Client: The target is a DUF2551 domain-containing protein from Methanomicrobia, and the site spans a helical surface and a nearby loop. The binder is an 80-residue minibinder.

Target sequence: MSSMQSEIASRLVQFLDLDTDGRRRFVLGVILEAGEITVSSLYKAVKEQFETSRKVVASLLGYICSKLGILSAHKKSYRLPTVYVLKEEYADLVRSVLNATLPAPSDS

Starting binder: DWLEEFFRFALQDPPYAKAVIDNFLNMVIESEDEDDYEELRALIKQAIKQFEGDAEALREFKELLRQLDEVWAEAKRRQQ

Predicted starting complex, target first:
Amino acid sequence: MSSMQSEIASRLVQFLDLDTDGRRRFVLGVILEAGEITVSSLYKAVKEQFETSRKVVASLLGYICSKLGILSAHKKSYRLPTVYVLKEEYADLVRSVLNATLPAPSDS
Amino acid sequence: DWLEEFFRFALQDPPYAKAVIDNFLNMVIESEDEDDYEELRALIKQAIKQFEGDAEALREFKELLRQLDEVWAEAKRRQQ
């Protein structure tokens, strides 16, 4: 495991350690399966299972991008929503962390 | 209150604050809601004050403020 892989793994563990109701784990799962998302698409998925707001989701996504460092942000203009793409080098790591503690998937 | 706590920590890190504010700008564009506009405008002004000693960050937040006011003016014209 590379030094950066170890750093990212540590960040993912700390991020999930603060997960009191499963929403952080769910969000990482949505990102992993979709590969790319916007605030609106993530919000639509999260609100189906959690009491939340668009602002909470937008803040969390900003955190995952800027502090965890697993997403690339792509923005064609300020008038268009940012598209967040899961960095390919961390997809297997995210999957490994989630699968170590998740039941077998039945619907996604 | 969750947003207030989050923004307090983000205002210690200009790239983090910029990412969040940019996401909120897109939400204002989509909602065209005056309360959302006023809330974001206040947040950007707070960021400008917080980072007044960092010329590059200040320039970025002032540009975000200009962008917000521009999209709001457009939204108001469409509502009339």

Consultant: The site offers positive charges at R54, K55, K67, K75 and R79, aromatic rings at Y63, Y78 and Y84, and small residues at A58, S59 and G62. The binder meets it mainly through helix 2. All structures and binding effects here are computed and would need experimental confirmation.

Client: The first candidate is M27D, in helix 2, where the methionine rests against target R54 and K55. Is predicted binding stronger or weaker?

Consultant: Weaker. The aspartate forms a salt bridge with R54 but loses K55. Nonpolar contact along these long side chains probably matters more here than pairing charges. The starting binder remains the working design.

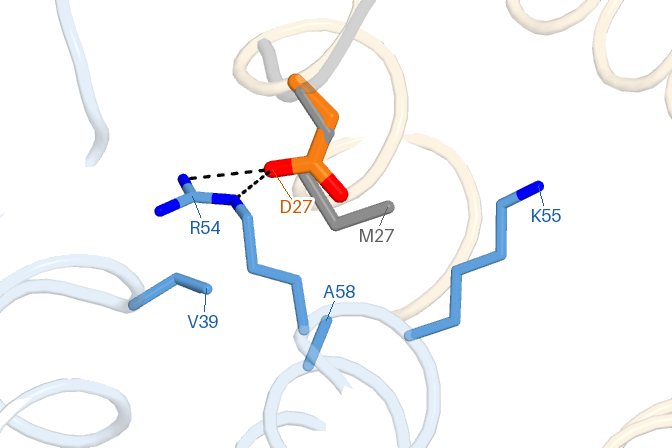
M27D beside target V39, R54, K55 and A58, with the old side chain gray, the new one orange and target residues blue. Throughout, dashed lines are the polar contacts of just the one model drawn; some don't hold up in repeat predictions, and the text doesn't count them.

Client: Binder N26, in helix 2, hydrogen-bonds to target K75 and the backbone of Y78 and L80, and touches P81. Does N26E favour binding or disfavour it?

Consultant: Disfavours it, in the prediction. Glutamate keeps P81, pairs with K75 and bonds to target T82, but gives up both original backbone bonds. Those probably need the amide's hydrogen donor, which glutamate lacks.

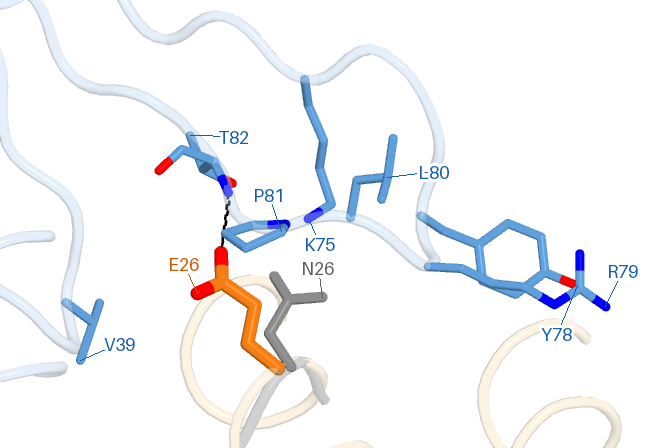
N26E among target K75, Y78, L80, P81 and T82.

Client: Evaluate Y16F with D36W. Binder Y16, in helix 2, lies against target G62, Y63 and K67, while D36, in helix 3, forms a salt bridge with target K55. Better, worse or equivalent?

Consultant: A worse predicted binder. Phenylalanine keeps the same neighbours, and tryptophan leans on K55 without pairing charges. The cost could lie in the lost bridge, the lost hydroxyl or both.

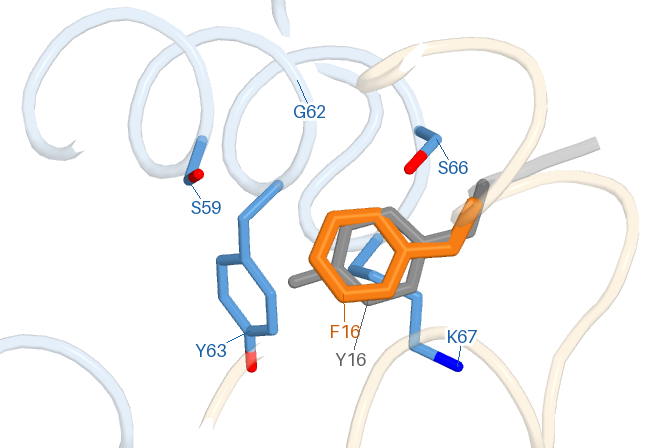
Y16F beside target G62, Y63 and K67.

Client: W2F changes a helix 1 tryptophan touching target V56, and comes with N26Q at the asparagine holding the target loop. Stronger or weaker?

Consultant: Weaker, as modelled. F2 only grazes target R24 and L60, while glutamine keeps the backbone bonds but loses K75. Either the smaller ring or the longer amide may fit less well.

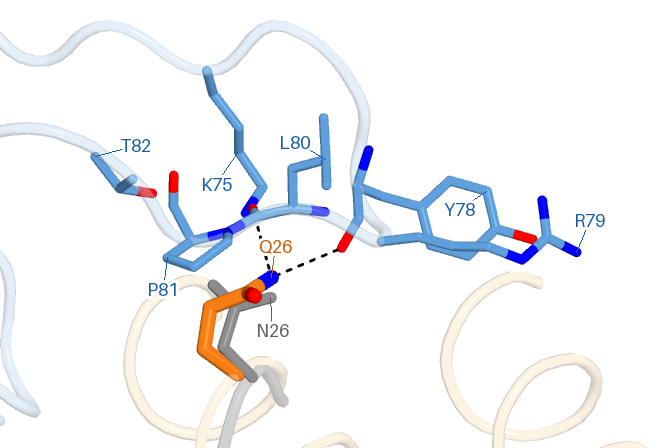
N26Q with target K75, Y78, L80 and P81.

Client: Binder F24, in helix 2, sits against target K55 and A58. Does F24T favour binding?

Consultant: It is predicted to disfavour it. Threonine makes only glancing contact with A58, and is probably too short and polar to cover the hydrocarbon stem of K55.

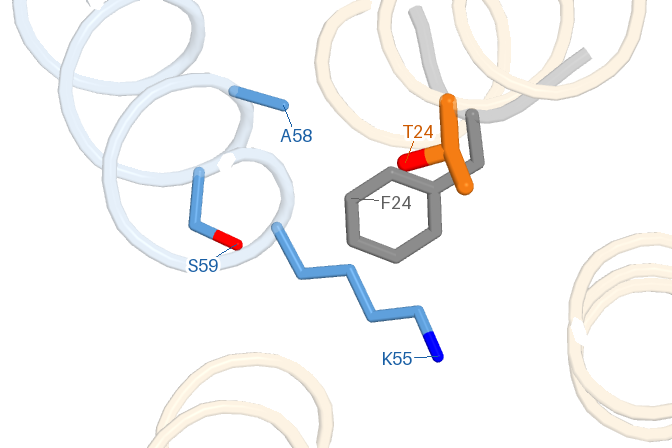
F24T near target K55, A58 and S59.

Client: Its neighbour L25 contacts target Y78. How does L25V rate?

Consultant: A worse binder, by the computation. Valine hardly reaches the ring, suggesting that leucine's extra length is useful.

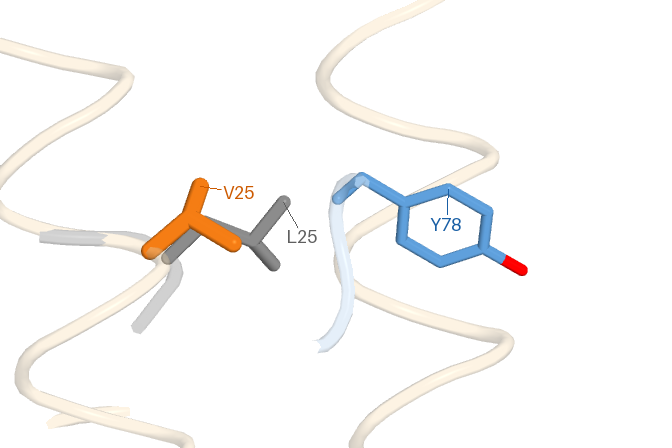
L25V beside target Y78.

Client: D13Q alters a binder loop residue salt-bridged to target K67, and Y16M replaces the ring lying on target G62, Y63 and K67. Together, stronger or weaker?

Consultant: Predicted weaker. Q13 has no lasting contact, and M16 touches target S66 and K67. Binder F9 picks up Y63, while W2 leaves V56. Losing either the bridge or the ring's coverage could account for it.

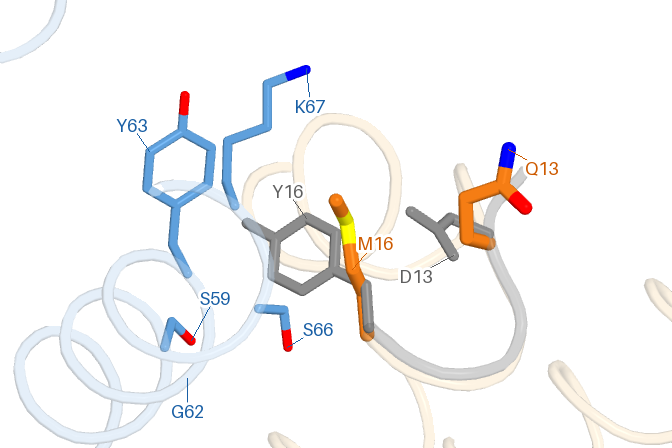
Y16M and D13Q near target G62, Y63, S66 and K67.

Client: Binder E30, in helix 2, hydrogen-bonds to target S40 and pairs with R54, while D36 pairs with target K55. Does E30S with D36Y favour binding or disfavour it?

Consultant: Strongly disfavours it, in the prediction. No reliable bound arrangement emerges, so new contacts can't be assigned. Removing both acids from this basic patch is a plausible cause.

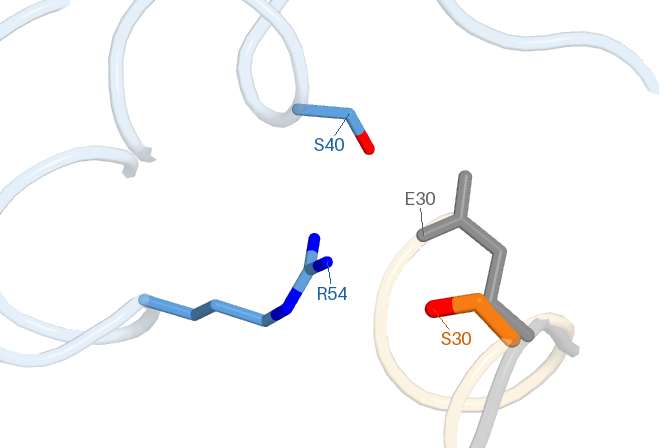
E30S with target S40 and R54.

Client: Evaluate V20A with E74R. Binder V20, in helix 2, touches target S59, and E74, in helix 4, bridges to target R79.

Consultant: A far worse predicted binder, with uncertain placement on the target. Alanine may leave a gap, and arginine may repel R79, but their effects can't be separated.

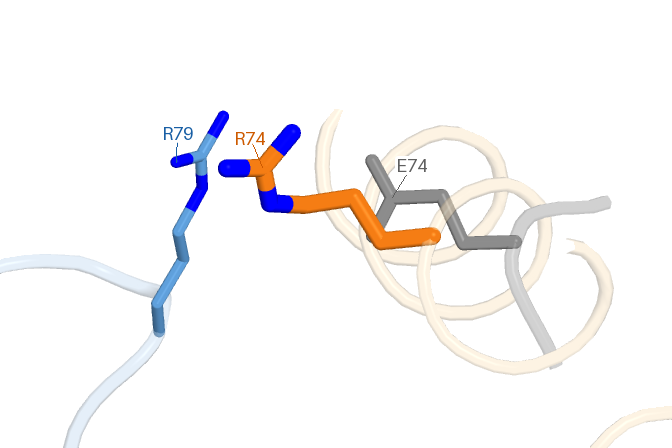
E74R beside target R79.

Client: Y16R and F24Y change the ring over target G62, Y63 and K67 and the ring over K55 and A58. Stronger or weaker?

Consultant: Much weaker, as computed, and the docking is too doubtful to read. Positive charge near K67, or a hydroxyl in a nonpolar contact, might be responsible.

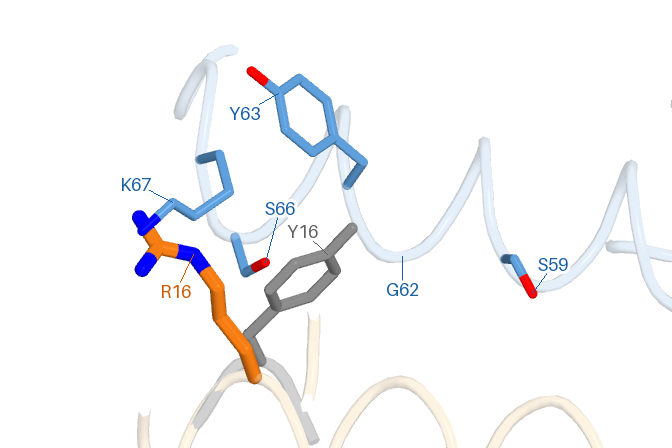
Y16R, overlaid on the working design's pose, near target G62, Y63 and K67.

Client: Binder F24 and D36 both meet target K55, through nonpolar contact and a salt bridge respectively. Does F24E with D36Q favour binding?

Consultant: It heavily disfavours predicted binding, leaving no trustworthy complex. Plausibly K55 loses both its nonpolar cover and an established charge partner, and the new glutamate doesn't compensate.

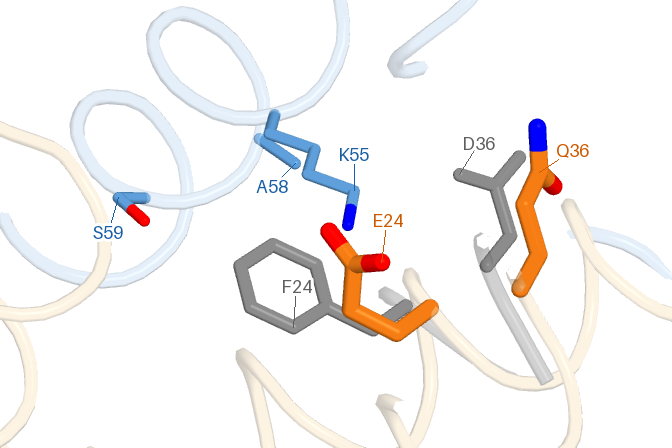
F24E and D36Q with target K55, A58 and S59.

Client: Take D36Y alone, replacing that same partner of K55. Better, worse or equivalent?

Consultant: Worse, by prediction. Tyrosine lies against K55, apparently a poor substitute for the salt bridge. The drop is larger when E30S accompanies it, suggesting that E30 also contributes to the starting binder.

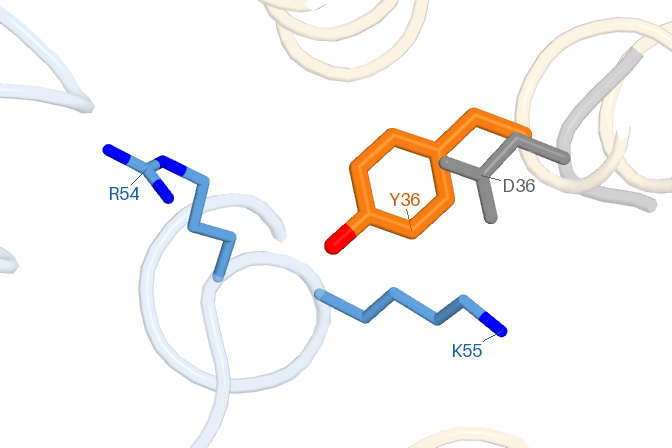
D36Y beside target R54 and K55.

Client: M27I changes the methionine against target R54 and K55, and E74W the glutamate paired with target R79. Is the combination stronger or weaker?

Consultant: Expected to be weaker. I27 keeps both neighbours and adds target V39, while W74 rests on R79 without a bridge. Binder N26 gains a bond to the T82 backbone, but W2 loses V56 and F24 loses A58. The missing charge pair may be the cost, though neither mutation is isolated.

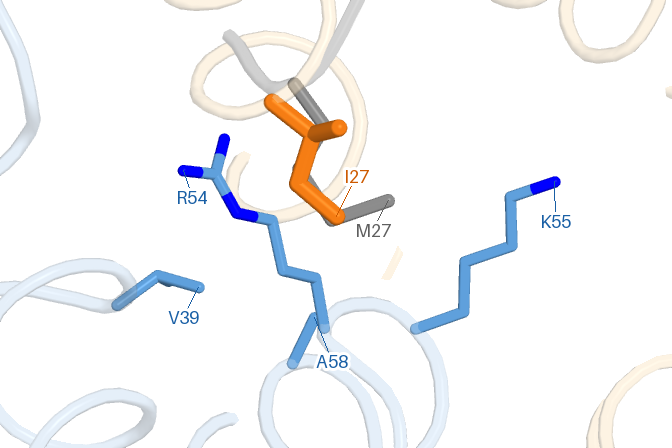
M27I among target V39, R54, K55 and A58.

Client: Binder D22, in helix 2, only brushes target K75. Does D22N, together with M27I at the R54 and K55 contact, favour binding or disfavour it?

Consultant: Greatly favours it, in the prediction, and both mutations enter the working design. N22 settles against K75, I27 retains R54 and K55, and binder F24 loses A58. These modest shifts don't explain so large a gain, and neither mutation can take sole credit.

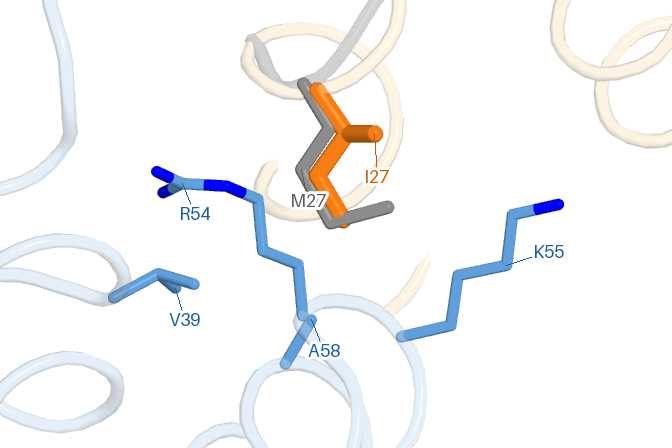
M27I, from the candidate with D22N, near target V39, R54, K55 and A58.

Client: In this working design, binder F24 touches only target K55. How does F24L rate?

Consultant: A better predicted binder, so F24L is carried forward. Leucine touches K55 too, so contacts alone don't explain it. It may fit more comfortably beside I27 while keeping the nonpolar reach that threonine lacks.

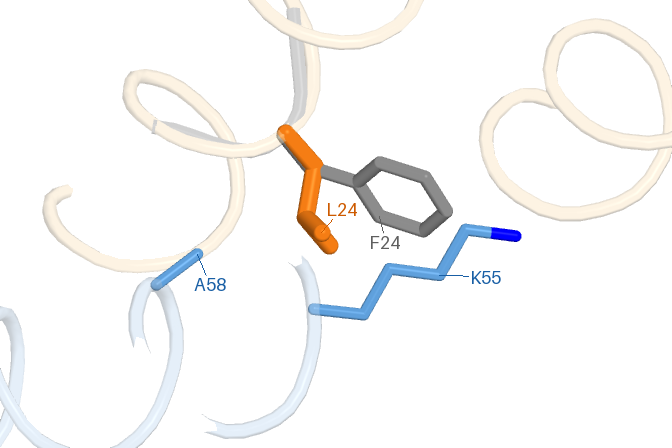
F24L beside target K55 and A58.

Client: Binder W2 now lies against target K55, V56 and S59, and N26 still bonds to K75 and the loop backbone. With W2F and N26D, stronger or weaker?

Consultant: Weaker, as modelled, so neither is kept. F2 loses V56. D26 pairs with K75 and bonds to T82, but releases the backbone of Y78 and L80. Binder L25 loses Y78 and I27 loses K55, although E39, E70 and E74 add packing. The resemblance to N26E suggests that the amide matters, but W2F may share the blame.

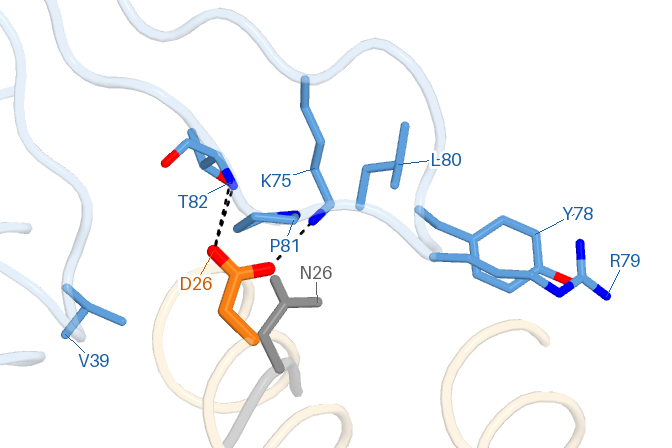
N26D among target K75, Y78, L80, P81 and T82.

Client: Binder R77, in helix 4, has no persistent contact with the target. Does R77A favour binding or disfavour it?

Consultant: Neither, it seems from the prediction. Alanine makes no regular contact either, probably because the position lies outside the interface. The working design keeps R77.

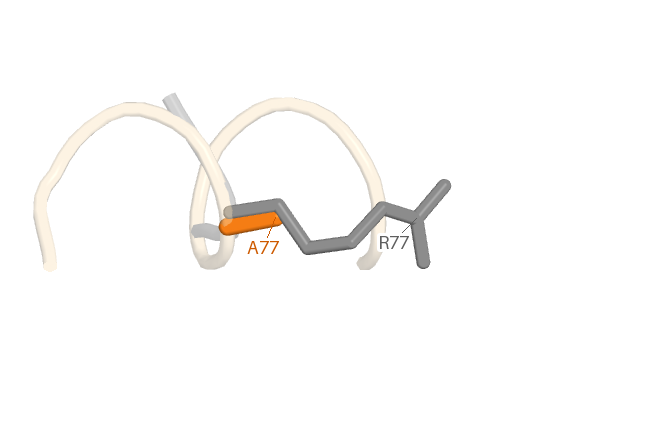
R77A, with no target residue close enough to be drawn.

Client: Which design comes out best overall?

Consultant: The one carrying D22N, F24L and M27I. It is predicted to bind far better than the start, with a confidently modelled interface.

Final binder: DWLEEFFRFALQDPPYAKAVINNLLNIVIESEDEDDYEELRALIKQAIKQFEGDAEALREFKELLRQLDEVWAEAKRRQQ

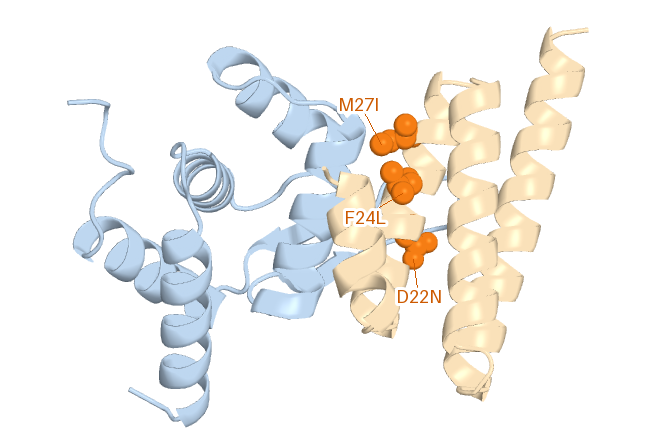
The final complex, with the target pale blue, the binder pale orange and side chains that differ from the start as orange spheres.

Client: What does this target want from a binder?

Consultant: The predictions favour an interface centred on binder helix 2. Tyrosine at 16 covers target G62, Y63 and K67, leucine at 24 meets K55, and leucine at 25 reaches Y78. Isoleucine at 27 is favoured in combination with asparagine at 22. Asparagine at 26 holds both K75 and the loop backbone. Binder N23, never varied, bonds to target Y84 and the A58 backbone.

Around that helix, they favour keeping tryptophan at 2 and acids facing the target's basic residues: D13 at K67, D36 and E39 at K55, and E70 and E74 at R79. Of these, only D36 is tested alone. Binder E30 also seems worth keeping, although its contacts don't appear in the final interface.

They argue against acids at 26 or 27, even when a salt bridge forms, against short side chains at 24 or 25, and against trading an existing charge pair for an aromatic ring.